User: The target is a potassium uptake system protein from Bacillales: MAKKKQYAVIGLGRFGTSIARRLHEAGQEVLGIDIDEETVEDAEVYITEGIISDSTDEKALTSLAITNFDCVIVAIGDDIQANILTCMLLKNLGIKKIIAKAIGKRHGQVLEAIGVDIIIYPERDMGERVANQLLSPNTLDYIELSKDHNLEEIIIPEKMVGKNLRELDVRAKFNVSVIAIIRKGDIIISPSPEELLQKEDILVTIGNKNDLIRFSSID

The starting minibinder is: SMTPEEVFQELEAFVARVIAANPNISDDQLAEKLKQYLKSKVGGFDYDGRPREVKILAMAFRKAVRESQ

Co-folded model of the target and the binder:
Amino acid sequence: MAKKKQYAVIGLGRFGTSIARRLHEAGQEVLGIDIDEETVEDAEVYITEGIISDSTDEKALTSLAITNFDCVIVAIGDDIQANILTCMLLKNLGIKKIIAKAIGKRHGQVLEAIGVDIIIYPERDMGERVANQLLSPNTLDYIELSKDHNLEEIIIPEKMVGKNLRELDVRAKFNVSVIAIIRKGDIIISPSPEELLQKEDILVTIGNKNDLIRFSSID
Amino acid sequence: SMTPEEVFQELEAFVARVIAANPNISDDQLAEKLKQYLKSKVGGFDYDGRPREVKILAMAFRKAVRESQ
Repeated sequence: MAKKKQYAVIGLGRFGTSIARRLHEAGQEVLGIDIDEETVEDAEVYITEGIISDSTDEKALTSLAITNFDCVIVAIGDDIQANILTCMLLKNLGIKKIIAKAIGKRHGQVLEAIGVDIIIYPERDMGERVANQLLSPNTLDYIELSKDHNLEEIIIPEKMVGKNLRELDVRAKFNVSVIAIIRKGDIIISPSPEELLQKEDILVTIGNKNDLIRFSSID
Repeated sequence: SMTPEEVFQELEAFVARVIAANPNISDDQLAEKLKQYLKSKVGGFDYDGRPREVKILAMAFRKAVRESQ
């Protein structure tokens, strides 16, 4: 039986509430923390428990037994100073895993130096996602491997259904390497050239950014 | 001008070194090593927000290293 985890979300703005709600809907225990009473009250329908507290106060954090939590998410976005101070306090208290929102490059560099485990840039990431959808409608997600190269997740167009990788000749035509197929949540690593592509398959590919745009733009 | 093959070879070499130092490394631990490598090499991109993609990279390159030996 998988153990249920305990999460604390500090800052119940739109980003923090979205995280807390998703975790709660997945059956996890979620403590929501915000300094604003009305914000906590609005979130209580989507979380296990809401607490009105100032996370920059070390005594307040220790009174919540915050060190017992499996992960603490710092989603404070409107007060960078409070965000940083909260992360420092959590790190000094020995929190196992800290996830934090960053609103800019320099803010994120400070959080990295503090030792935050995961740094998320919600506005930047969403803006890039929208731009990528406009440039490559079939690209679902990506990571950068170098200045010029990405790993990209590309949903196949319908005309590729029923063909295999040998027939498509992806490497020779596009200079792109297929390293995996995602199929209904399952991952096929290093697929055979004879693997038949199915509807809604996602190709995990490596290539130059321009080559990937051309590949993902196939009608 | 770098090719996809050259990028592939660089990642494969890194993964090979990590596995040589810890032959029993799990896919999750290997993914964490790859994440730190990419953060230091490329920088600026949110690898923390892409755990599935980093893990797929780890799994694919573990297999590539195994097959090259």

How does it sit?

Advisor: The structures and binding changes here all come from computer prediction, not from experiments. The binder has three helices. Val7 and Leu11 in the first and Leu38 in the second gather around target Leu145. A loop carrying Phe45, Tyr47 and Arg50 follows the target strand from Asp141 to Glu144. The third helix lies across hydrophobic target residues, including Leu151, Ile179 and Val204, and its Arg52 forms a salt bridge with target Glu153. This design is the current lead until a mutant beats it.

User: Binder Leu57, in the third helix, touches target Leu145 and Leu151. True or false: the L57I mutant would outperform the current lead.

Advisor: False, it is predicted to underperform. Ile57 keeps target Leu151 but loses Leu145. Branching nearer the backbone probably stops it from spanning both.

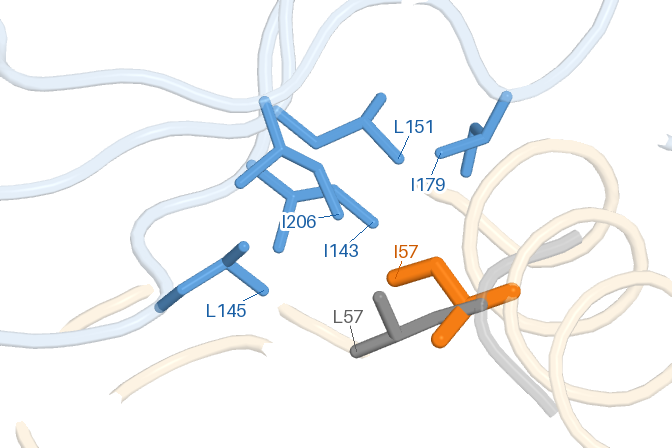
L57I near target Leu145 and Leu151, with the old side chain gray, the new one orange and target residues blue. These views use one predicted model apiece and draw its polar contacts as dashes; the description keeps to bonds found in a majority of the models.

User: Binder Val42, in the second helix, rests against target Ser146. With V42Y, would binding get stronger?

Advisor: No, predicted binding weakens sharply. The mutant has no reliable placement on the target, so its contacts are unknown. The ring may be too bulky beside this target loop.

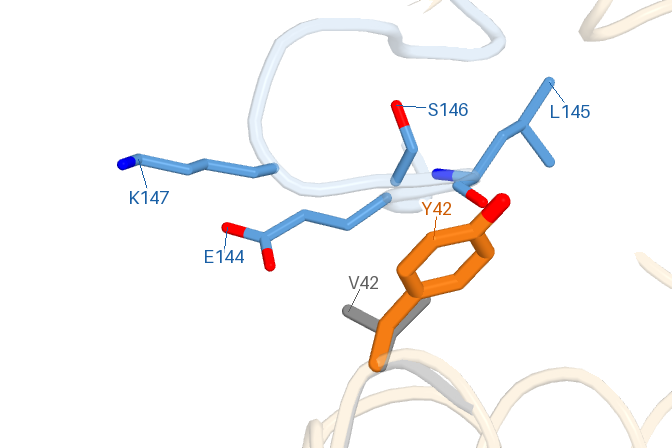
V42Y overlaid on the lead's pose, near target Leu145 and Ser146.

User: Binder Ala60, in the third helix, touches target Ile179. True or false: A60R would cost some binding.

Advisor: False, predicted binding is retained. Arg60 keeps target Ile179, reaches Ile189 and hydrogen-bonds to Ser190, while binder Phe61 loses target Ile206. There seems to be room for a long side chain, but without a net gain Ala60 stays.

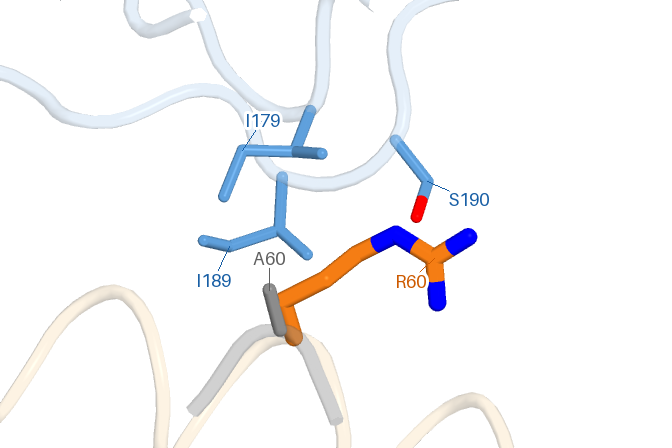
A60R with target Ile179, Ile189 and Ser190.

User: Binder Val42 meets target Ser146, while binder Glu53, in the third helix, lies against target Ile143 and Leu151, near the acidic Asp141 and Glu153. True or false: V42L with E53S would beat the current lead.

Advisor: False, it falls far behind in the prediction. Leu42 adds target Leu145, and Ser53 hydrogen-bonds to target Glu153 but loses Leu151. Binder Phe45 also loses target Tyr142 and Ile143. Lost packing may outweigh the relief of charge repulsion, though either mutation could be responsible.

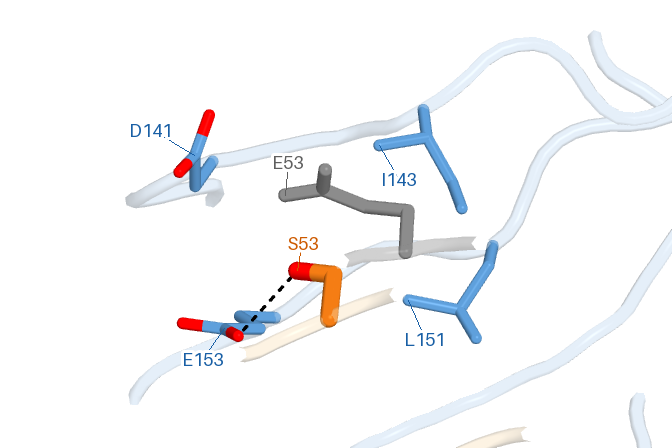
E53S with target Asp141, Ile143, Leu151 and Glu153.

User: Binder Val7 touches target Leu145 and His149, and binder Asp46, in the loop, sits near the like-charged target Asp125. Would V7T with D46R strengthen binding?

Advisor: No, the model expects much weaker binding and finds no dependable pose. Threonine may be too polar beside target Leu145, or arginine may be repelled by target Arg124. The pair cannot separate these possibilities.

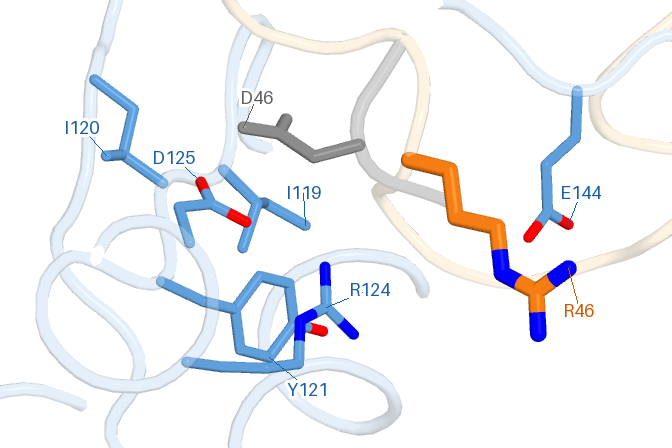
D46R overlaid on the lead's pose, near target Arg124 and Asp125.

User: In the binder loop, Asp46 neighbors target Asp125, and Asp48 touches target Ile118 and hydrogen-bonds to the Ile119 backbone. True or false: D46E with D48N would cost binding.

Advisor: True, the predicted loss is large. Glu46 only grazes target Tyr142, Asn48 has no lasting partner, and binder Phe45 lets go of the target strand. Together, these conservative mutations seem to displace the loop.

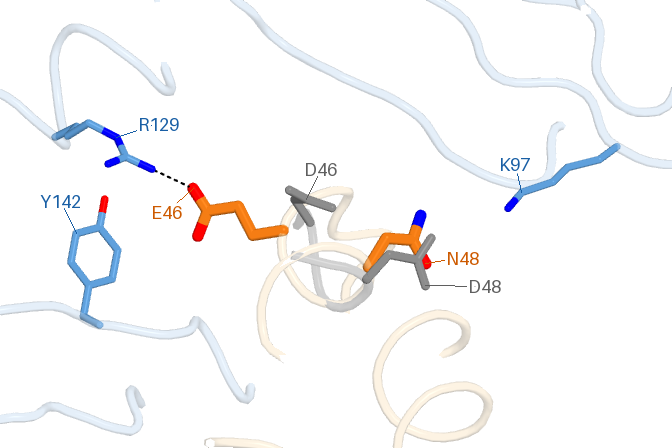
D46E and D48N, with the old binder overlaid on the new pose, near target Arg129 and Tyr142.

User: Binder Tyr47 lies on target Ile143 and Glu144, hydrogen-bonding to the latter's backbone, and binder Leu57 meets target Leu145 and Leu151. True or false: Y47F with L57Y would outperform the current lead.

Advisor: False, it is predicted to do far worse, with no trustworthy pose. Removing the hydroxyl at 47 or crowding position 57 with a ring could each explain that.

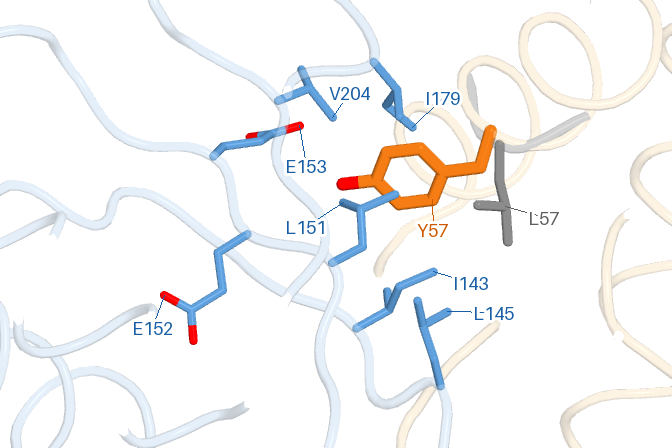
L57Y overlaid on the lead's pose, near target Leu145 and Leu151.

User: Binder Leu38 touches target Leu145. If the binder carried L38N, would binding improve?

Advisor: No, computed binding drops steeply, and the mutant's position is uncertain. A polar amide probably suits this hydrophobic cluster poorly.

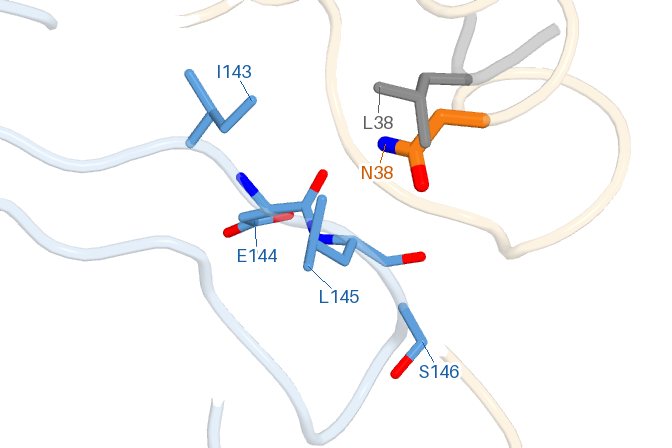
L38N overlaid on the lead's pose, near target Leu145.

User: Binder Val7 meets target Leu145 and His149, and binder Phe45 covers target Tyr142, Ile143 and Glu144. True or false: V7I with F45R would cost binding.

Advisor: True, the model expects a loss. Ile7 keeps both partners, but Arg45 leaves the strand and lands near the positive target Arg124. That makes F45R the likelier cause, though it is not isolated.

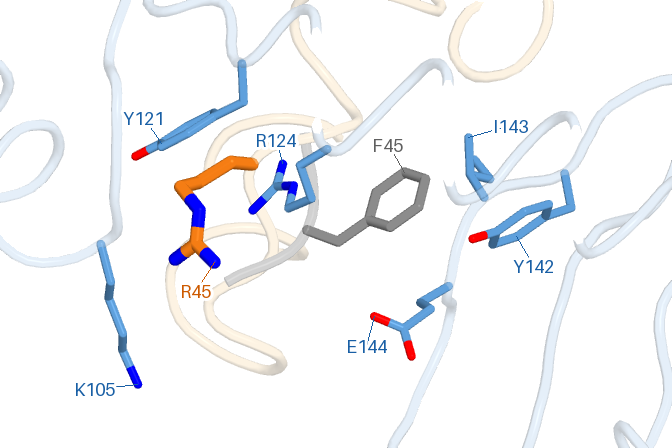
F45R with target Arg124, Tyr142, Ile143 and Glu144.

User: Back to binder Leu38, against target Leu145. True or false: the L38A mutant would beat the current lead.

Advisor: False, it is predicted to trail badly, without a credible pose. Alanine is nonpolar but small, so this position apparently needs some bulk too.

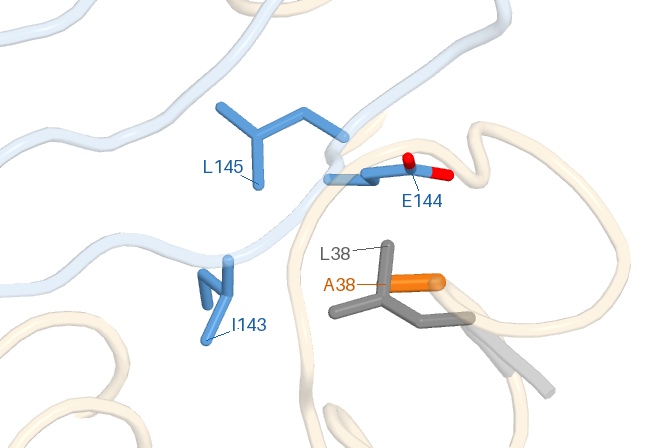
L38A overlaid on the lead's pose, near target Leu145.

User: Binder Arg50 forms a salt bridge with target Asp141, touches Ile143 and hydrogen-bonds to the Tyr142 backbone. Binder Glu53 sits near target Asp141 and Glu153. Would R50K with E53Q strengthen binding?

Advisor: Yes, predicted binding gets stronger, and this mutant becomes the current lead. Lys50 keeps the salt bridge but not the backbone bond. Gln53 hydrogen-bonds to both target acids and, unlike serine, still reaches Leu151. Removing repulsion while keeping length is the likely benefit, though both mutations arrive together.

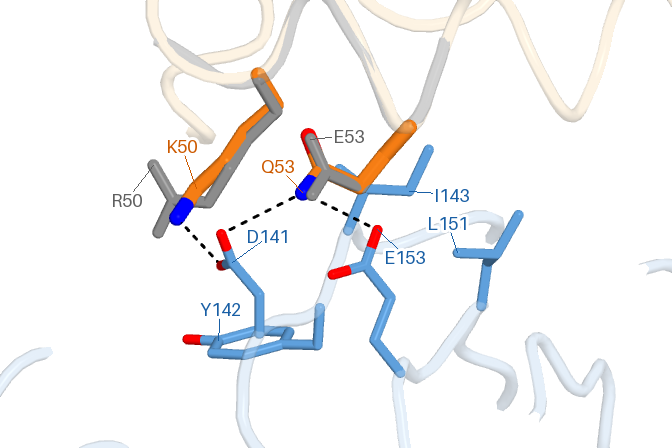
R50K and E53Q, with the old binder overlaid on the new pose, near target Asp141 and Glu153.

User: Binder Tyr47 rests on target Glu144 and hydrogen-bonds to its backbone. True or false: Y47L would cost binding.

Advisor: True, binding is lost in the prediction. Leu47 touches target Ile143 but gives up Glu144 and the hydrogen bond. Hydrophobic contact alone seems a poor substitute.

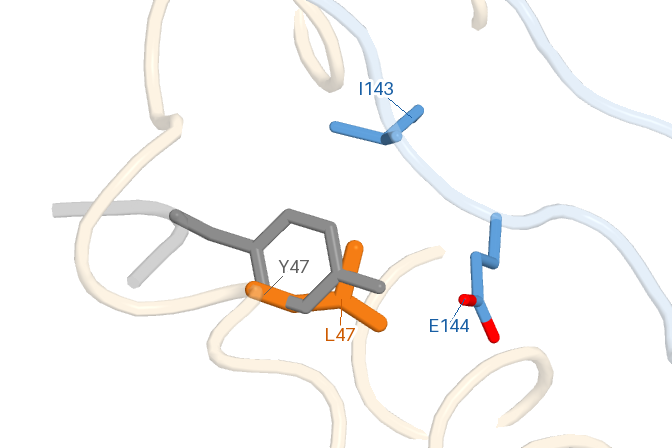
Y47L with target Ile143 and Glu144.

User: In the current lead, binder Leu11 only brushes target Leu145. True or false: the L11F mutant would do better.

Advisor: False, the two are predicted to tie, so Leu11 stays. Phe11 sits more fully against target Leu145, while binder Pro4 loses target His149. The changes may cancel.

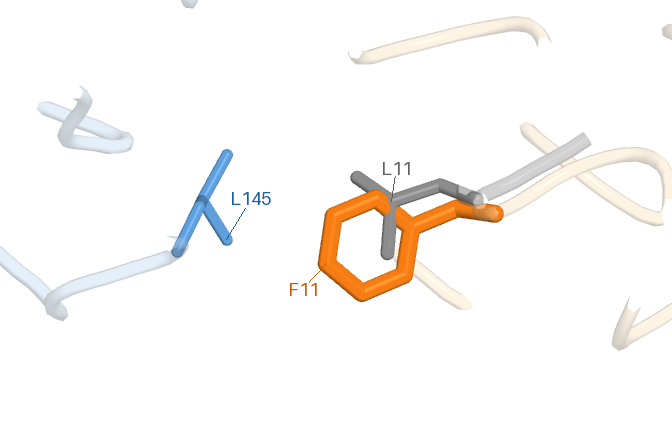
L11F with target Leu145.

User: Binder Phe61, in the third helix, touches target Ile206. With F61T, would binding get stronger?

Advisor: Yes, the model expects stronger binding, making this the current lead. Thr61 has no persistent target contact, but binder Pro4 trades target His149 for Arg171, Val176 and Ile206. Removing the ring may let the first helix settle against the target.

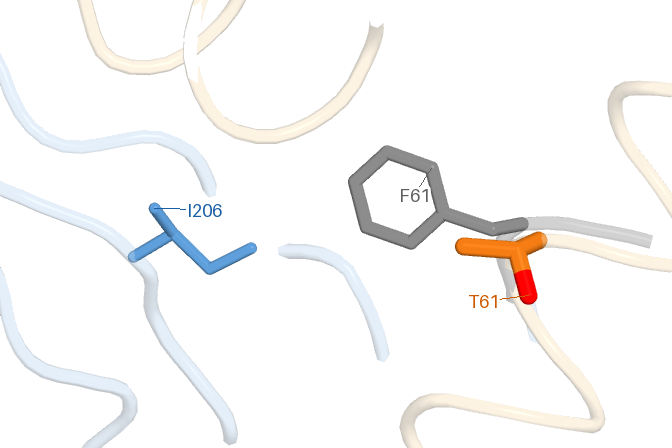
F61T with target Ile206.

User: Binder Ala20, in the first helix, has no regular target partner, while binder Lys50 pairs with target Asp141 and touches Ile143. True or false: A20K with K50R would cost binding.

Advisor: False, predicted binding holds about level, so neither mutation is kept. Lys20 also stays off the target. Arg50 regains the bond to the target Tyr142 backbone, while binder Gln53 loses its bond to target Asp141. Either positive residue seems acceptable at 50, suggesting that Gln53 drives the earlier gain.

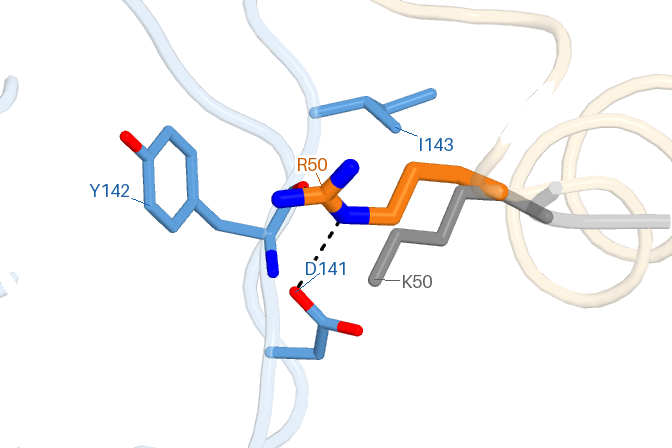
K50R with target Asp141, Tyr142 and Ile143.

User: Binder Leu38 meets target Leu145, and binder Ile56, in the third helix, covers target Ile182, Ile187 and Val204. True or false: L38V with I56V would outperform the current lead.

Advisor: False, the prediction is a tie, and the lead stands. Val38 still touches target Leu145, while Val56 keeps target Ile187 and Val204 but loses Ile182. Valine seems to supply enough hydrophobic bulk at 38, unlike alanine or asparagine.

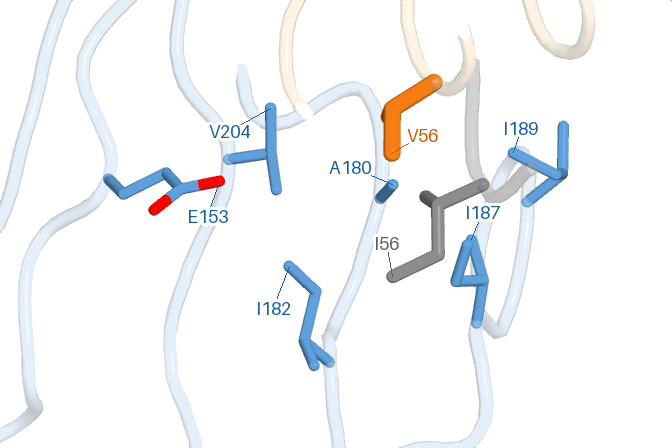
I56V with target Ile182, Ile187 and Val204.

User: Which design comes out best?

Advisor: The one carrying R50K, E53Q and F61T. It is predicted to bind far better than the start, with a confidently modelled interface: SMTPEEVFQELEAFVARVIAANPNISDDQLAEKLKQYLKSKVGGFDYDGKPRQVKILAMATRKAVRESQ

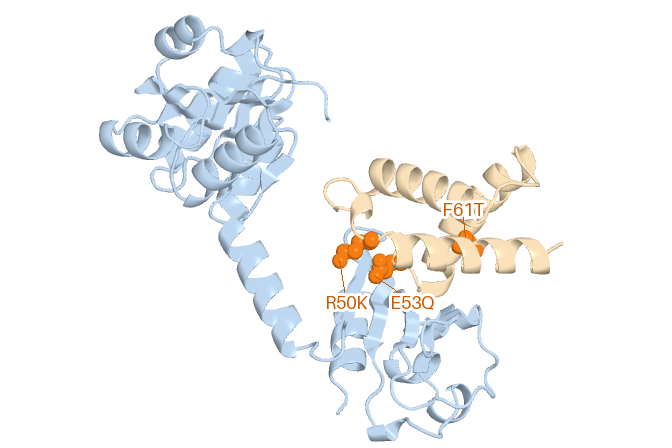
The final complex, with the target pale blue, the binder pale orange and side chains that differ from the start as orange spheres.

User: What does this target want from a binder?

Advisor: The predictions favor hydrophobic side chains around target Leu145: leucine or valine at binder position 38, leucine or phenylalanine at 11, and the original valines at 7 and 42. Along the target strand, they favor keeping Phe45 and the hydrogen-bonding Tyr47. Target Asp141 and Glu153 suit positive residues at binder positions 50 and 52 and a long, neutral hydrogen-bonder, glutamine, at 53.

On the hydrophobic sheet, the predictions favor binder Leu57 and isoleucine or valine at 56. Threonine does better than phenylalanine at 61, and in the best model binder Pro4 and Phe8 cover target Ile206 while binder Glu5 pairs with target Arg171.

They disfavor alanine or asparagine at binder position 38, tyrosine at 42, leucine at 47 and isoleucine at 57. Changes at 45, 46 and 48 also warrant caution, although they appear only in paired mutations.